Mutating a minibinder against a DUF5117 domain-containing protein

Target sequence: MKLNKALVAGIGIWAGMLSTTLATAQDEPNKWAPEGIKIDGQATEWPKPLQFYNNTTKLFYTIANDQENLYVIINVPDQQSQMKILRSGFTFSVNTSGKKKNGPSVTFPLVNEVNPGSPDAPESSRALIAGEVKKQMIANAKEIKVDGFENIPDGKIPVQNSYGIQTAGSYDANGNLVCELAIPFKVLGITPGSNSPIAYHFKVNAMRKEDKKELETKREKGQQAPVPGSPQDTFTLYYSTDFWTRQTLATR

Starting minibinder: MKAGDRNFKIEIEKYEDYPSYKVFITEEDEDEPTGGPMPPSKKYSKKEVYEEAVKWIKKKVKDLDE

Predicted starting complex, target first:
Amino acid sequence: MKLNKALVAGIGIWAGMLSTTLATAQDEPNKWAPEGIKIDGQATEWPKPLQFYNNTTKLFYTIANDQENLYVIINVPDQQSQMKILRSGFTFSVNTSGKKKNGPSVTFPLVNEVNPGSPDAPESSRALIAGEVKKQMIANAKEIKVDGFENIPDGKIPVQNSYGIQTAGSYDANGNLVCELAIPFKVLGITPGSNSPIAYHFKVNAMRKEDKKELETKREKGQQAPVPGSPQDTFTLYYSTDFWTRQTLATR
Amino acid sequence: MKAGDRNFKIEIEKYEDYPSYKVFITEEDEDEPTGGPMPPSKKYSKKEVYEEAVKWIKKKVKDLDE
């Protein structure tokens, strides 16, 4: 007895073609957004493990949606990627036509410089753990950057804004940077329930020019330059990393 | 260099204290360089580093066009 489902059309004639159909397989769906999701820098509500890893950016990530918002989380174990995001932000872009081309984007955090380890700082300030400094830098970020939204002027807007764009960043117990983002469908022009793939762009920005100069001049007298490719090699700070992915909206 | 409809600048700089090279790849309209994995532990000549950068750019453009 044969099943009448089109799914059983994989009978013998496609056996050798299964690997090629996987190469042309439908794009992955988003996750349905966890109930009670909060954009607070905590991954508590998100299913573990996160959906994907991208080796070029060193990001673990999940893209989710409900009927009203697109949600994104990244988890960043790579120390140099963390430093780039802390100093220059993470940029997330959406192309609702599914093209790998620029669309509306959000960049965050936008951190003001704080250096509690300065030689001029009081001793008690210099005793702060580096993790606490990083958390404070993110907590003090009051603006995000938006570009390419039809009804939002390009530039910096408050973290707390009336457009419904929400961002947060923090560090987890493992010292990984966690960033969360929510963008309303209304602001993106996304129709809920659409079947068309959406293209998403994840970019870890390069260090700012002023930060690069500071890092280059801070090597101690008599220190040998870091070994190329070692964790202390600052080369990767001087360029951005990015990738595109296409996903379809979750339906539930 | 040109790859499809895109133009890229390749900048090569020697590592301080080591016989190896850094490479920065910038698309002409961008303010900041981008790059991918380079094997910094290998001793590549400047020419070899340039050739690896060209391969990387071609792969990136191909991935963007898929």

All structures described here, and all gains, losses and neutral effects, are computed estimates rather than measurements.

Q: With the starting design as the reference, what does Leu64→Tyr in the binder's helix do?

A: The mutation is predicted to be deleterious. Leu64 only grazes the target's Lys100 and Trp244, and with tyrosine the complex cannot be modelled reliably. The larger ring may be hard to accommodate, but there is no dependable structure to check.

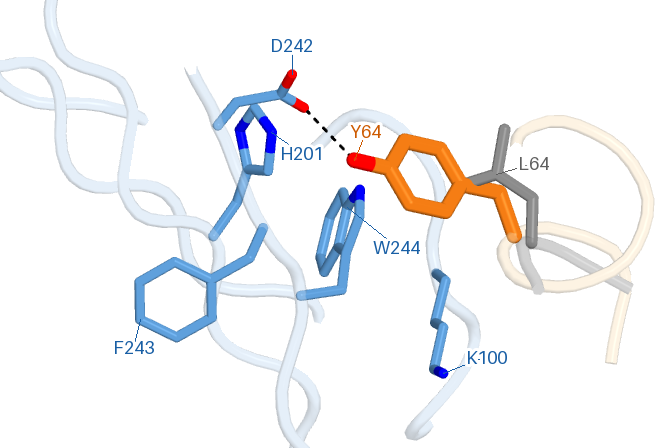
Leu64→Tyr near target Lys100, Asp242 and Trp244, with the old side chain gray, the new one orange and target residues blue. Only one of the repeated predictions is pictured each time, with dashes for its possible hydrogen bonds; some don't hold up in repeat predictions, and the text doesn't count them.

Q: How does Tyr15→Phe, in a binder loop, affect binding?

A: It is predicted to weaken binding. Tyr15 lies against target Pro228, Asp233 and Phe235 and hydrogen-bonds to Asp233. The mutant has no trustworthy binding mode. Since phenylalanine lacks only the hydroxyl, that hydrogen bond probably helps to anchor the loop.

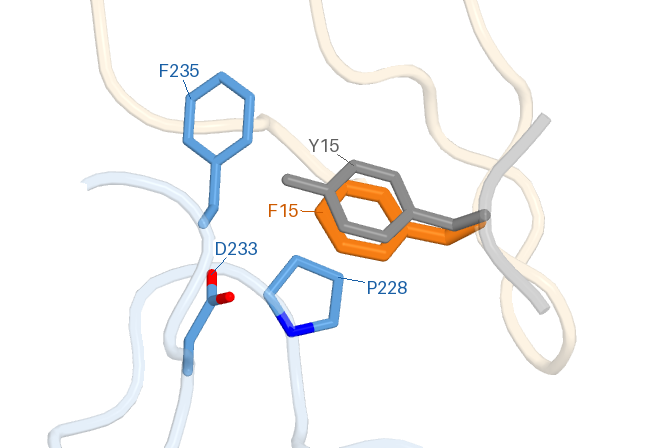
Tyr15→Phe with target Pro228, Asp233 and Phe235.

Q: What follows from Ser20→Asn, further along that loop?

A: This mutant is expected to be a weaker binder. Ser20 just brushes target Pro228, and with asparagine the binder's placement becomes uncertain. So faint a contact does not explain the loss.

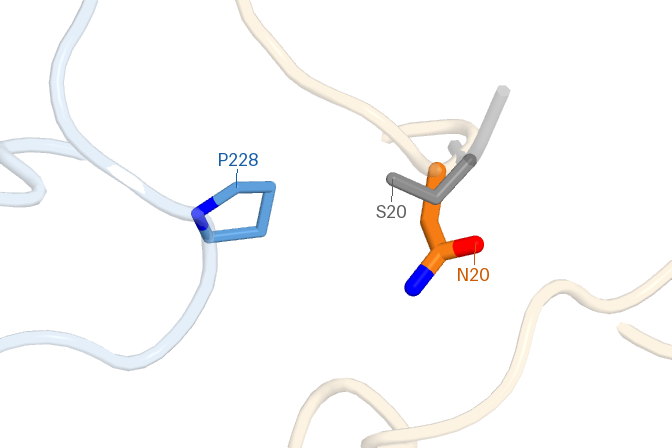
Ser20→Asn near target Pro228, with the mutant overlaid on the reference pose.

Q: How does Pro37→Met, in a binder strand, fare?

A: It is predicted to be strongly beneficial, and the mutant becomes the reference. Pro37 has no consistent contact with the target, and Met37 only skims target Phe235. The binder repositions, however: its Met38 now meets target Gly229, while its Glu32 lets go of target Lys203 and the Ala206 backbone. Proline restricts the backbone and lacks an amide hydrogen, so replacing it may let the strand settle into a better fit.

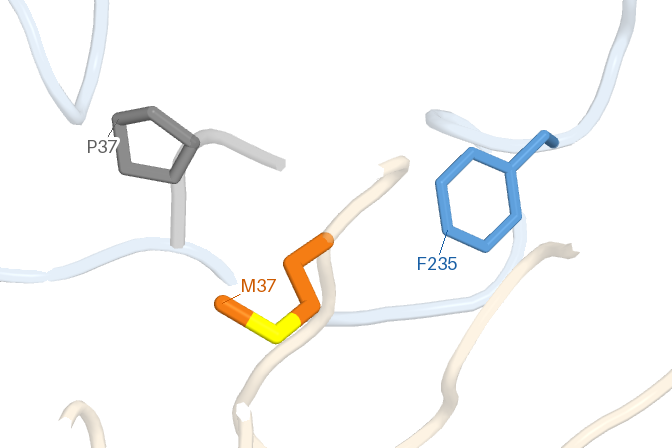
Pro37→Met beside target Phe235, with the earlier binder overlaid on the new pose.

Q: What happens when Glu32→Asp shortens an acidic loop residue?

A: A large drop in binding strength is predicted. In the new reference, Glu32 rests against target Lys209 and forms a salt bridge with Lys212. Aspartate pairs with target Lys203 instead. Binder Tyr15 gains contact with target Phe235, but binder Phe24 and Met38 part from target Tyr239 and Gly229, respectively. With the charge unchanged, reach appears to be what matters.

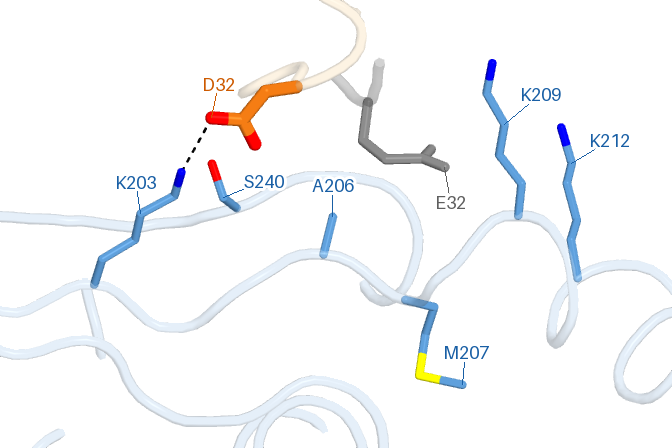
Glu32→Asp among target Lys203, Lys209 and Lys212.

Q: What is the effect of Lys22→Leu, in a binder strand?

A: The mutant is expected to be a much weaker binder. Both side chains touch target Phe235, but the binder shifts. Its Tyr15 leaves target Pro228 and Asp233 for Glu216, while its Tyr18 takes over the hydrogen bond to Asp233 and meets Phe235. Lysine's slender, flexible chain may cover Phe235 without displacing the neighbouring loop.

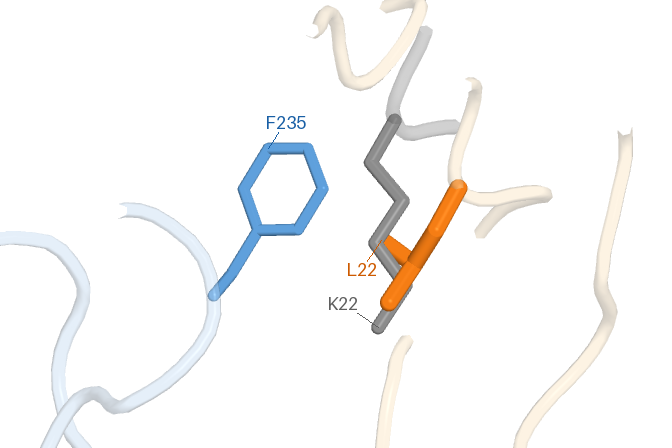
Lys22→Leu beside target Phe235.

Q: How does the binder respond to Asp17→Tyr in the Tyr15 loop?

A: Binding is predicted to weaken sharply. Asp17 sits against target Ala225 and hydrogen-bonds to its backbone, whereas tyrosine makes only glancing contact with target Gln224. Binder Glu16 and Tyr18 also lose their packing against Ala225, and Glu16 loses its salt bridge to target Arg219. A short polar residue seems to hold this whole stretch close to the target.

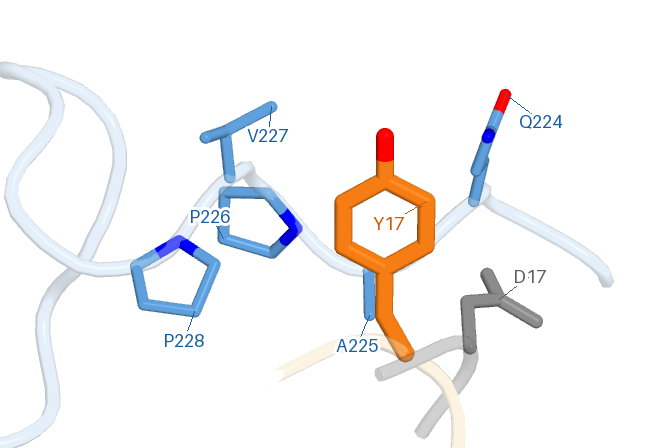
Asp17→Tyr alongside the target loop from Gln224 to Pro228.

Q: What about Tyr18→Leu at the next position?

A: The predicted effect is strongly deleterious. Tyr18 stretches along target Ala225, Pro226, Val227 and Pro228, hydrogen-bonding to Gln224 and the Ala225 backbone. Leucine retains only the packing with Ala225 and Pro228. The pose changes, and binder Glu16 and Asp17 lose their polar links to target Arg219 and Ala225. A broad ring with a polar tip likely suits this proline-rich surface better than a compact aliphatic group.

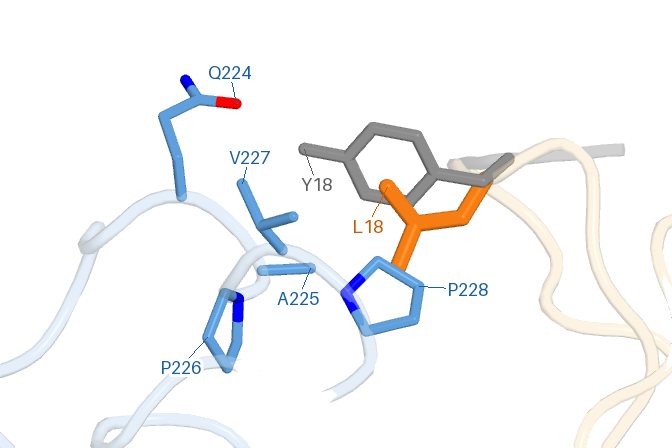
Tyr18→Leu with target Gln224, Ala225, Pro226, Val227 and Pro228.

Q: What does Phe24→Leu do in the strand that carries Lys22?

A: It is predicted to weaken binding. Leucine meets the same target residues as phenylalanine, namely Phe235, Tyr238 and Tyr239, although binder Glu16 slips off target Ala225. This aromatic patch may be filled more completely by another ring.

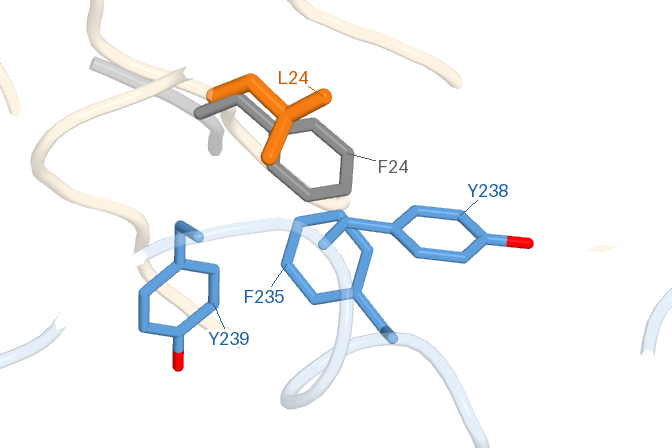
Phe24→Leu against target Phe235, Tyr238 and Tyr239.

Q: How does Val23→Ser, in the same strand, compare with the reference?

A: A weaker binder is expected. Either residue scarcely reaches target Phe235, and binder Tyr18 even gains packing against target Gln224, so the contacts offer no explanation. Valine's greater preference for strands may help to support the fold.

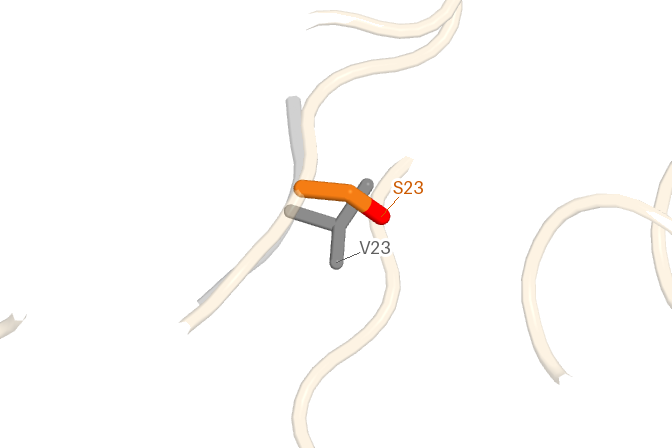
Val23→Ser, with no target residue near enough to show.

Q: What results from Gly36→Asp, just before Met37?

A: The mutation is predicted to be highly deleterious. Gly36 lies at the fringe of target Phe235 and Tyr239, and the mutant yields no reliable complex. A charged side chain may be unwelcome beside these rings, or the backbone may need glycine's freedom.

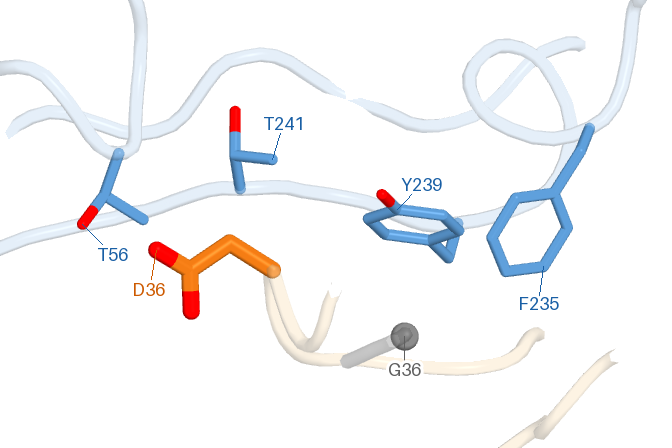
Gly36→Asp near target Phe235 and Tyr239, with the mutant overlaid on the reference pose.

Q: How does a different side chain at position 24, Phe24→Met, perform?

A: It is predicted to weaken binding greatly. Methionine still contacts target Phe235, Tyr238 and Tyr239, but the binder moves. Taken with the leucine mutant, this suggests that hydrophobicity is not enough and that a flat, rigid ring seats the binder best.

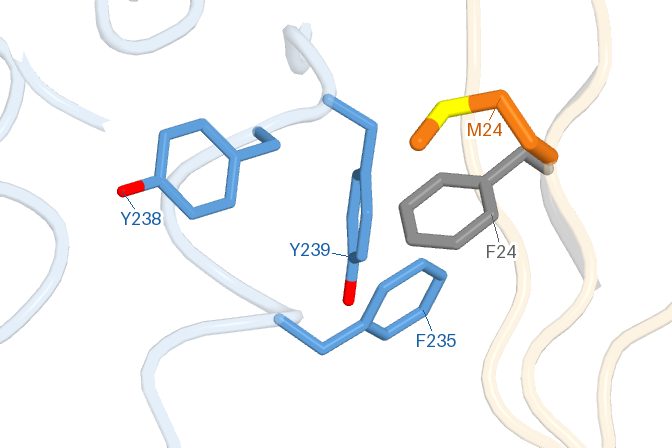
Phe24→Met against target Phe235, Tyr238 and Tyr239.

Q: What does Met38→Arg do in the loop following Met37?

A: It is predicted to strengthen binding, and this mutant takes over as the reference. Met38 contacts target Pro228, Gly229 and Phe235. Arginine keeps only Phe235, while binder Tyr18 gains packing against target Gln224. A positive charge near target Asp233 could help, but no salt bridge appears, so the cause remains uncertain.

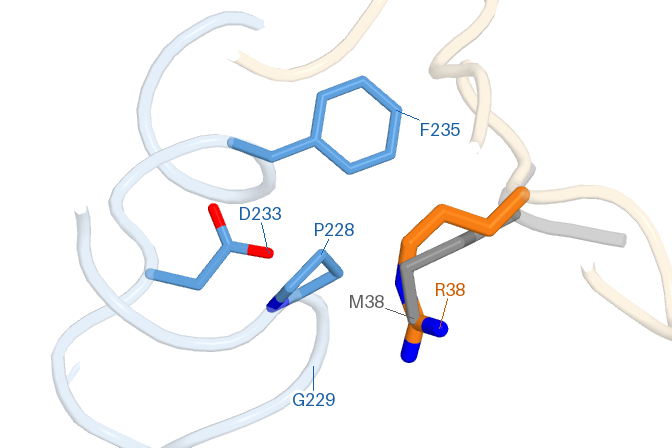
Met38→Arg with target Pro228, Gly229, Asp233 and Phe235.

Q: What comes of placing an aromatic residue at position 22, with Lys22→Trp?

A: The predicted effect is deleterious. Tryptophan keeps the contact with target Phe235 and adds Tyr238, and salt bridges form from binder Glu30 to target Lys203 and from binder Arg38 to target Asp233. Yet binder Tyr15 loses its hold on Pro228 and Asp233, as it does with leucine at position 22. The new contacts apparently cannot make up for that anchor.

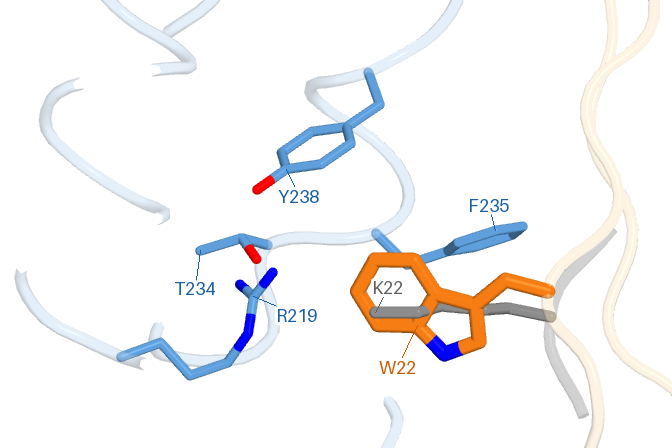
Lys22→Trp with target Arg219, Phe235 and Tyr238.

Q: How does Pro40→Phe, in the Arg38 loop, affect binding?

A: This mutant is expected to be a far weaker binder. Neither residue touches the target consistently, but binder Asp17 and Tyr18 both lose their packing against target Gln224. The effect looks indirect, perhaps because proline keeps its loop in shape.

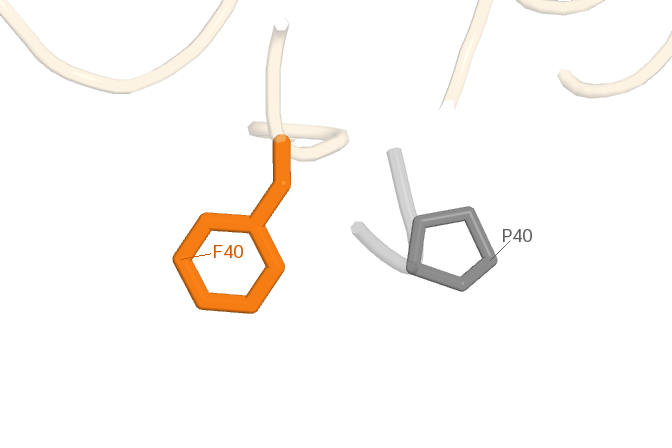
Pro40→Phe, with the earlier binder overlaid on the new pose and no target residue near enough to show.

The best design overall carries Pro37→Met + Met38→Arg. It is predicted to bind much more strongly than the starting design, and its interface is modelled with confidence.

Final sequence: MKAGDRNFKIEIEKYEDYPSYKVFITEEDEDEPTGGMRPPSKKYSKKEVYEEAVKWIKKKVKDLDE

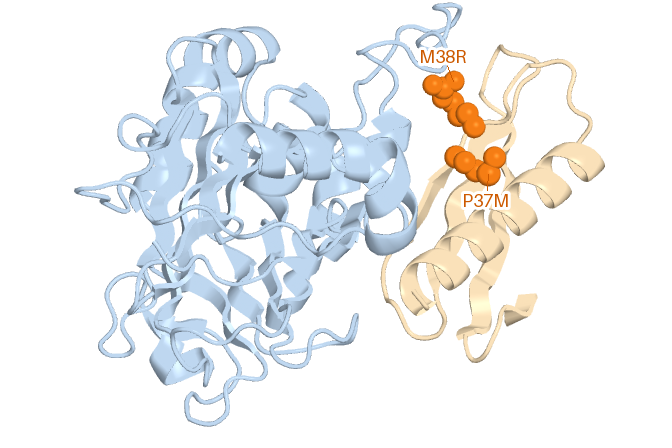
The final complex, with the target pale blue, the binder pale orange and the mutated side chains as orange spheres.

Along the target's Gln224 to Pro228 loop, the predictions favor a short polar Asp17 and a broad Tyr18, flanked by Glu16 pairing with target Arg219 and Tyr15 bonding to target Asp233. Around target Phe235, Tyr238 and Tyr239, they favor an aromatic Phe24 with long, flexible Lys22 and Arg38. Glutamate at binder position 32 supplies the reach for target Lys212. Binder Pro33, Lys60, Asp63 and Glu66 also engage target Ser240, Asp242, Lys100 and Arg246, respectively, but their importance is untested.

Where direct contact is sparse, the predictions favor methionine over proline at binder position 37, and keeping Ser20, Val23, Gly36, Pro40 and Leu64. They argue against removing the Tyr15 hydroxyl, replacing the rings at 18 and 24 with aliphatic chains, adding bulk at 17, or gaining contacts at the cost of dislodging Tyr15.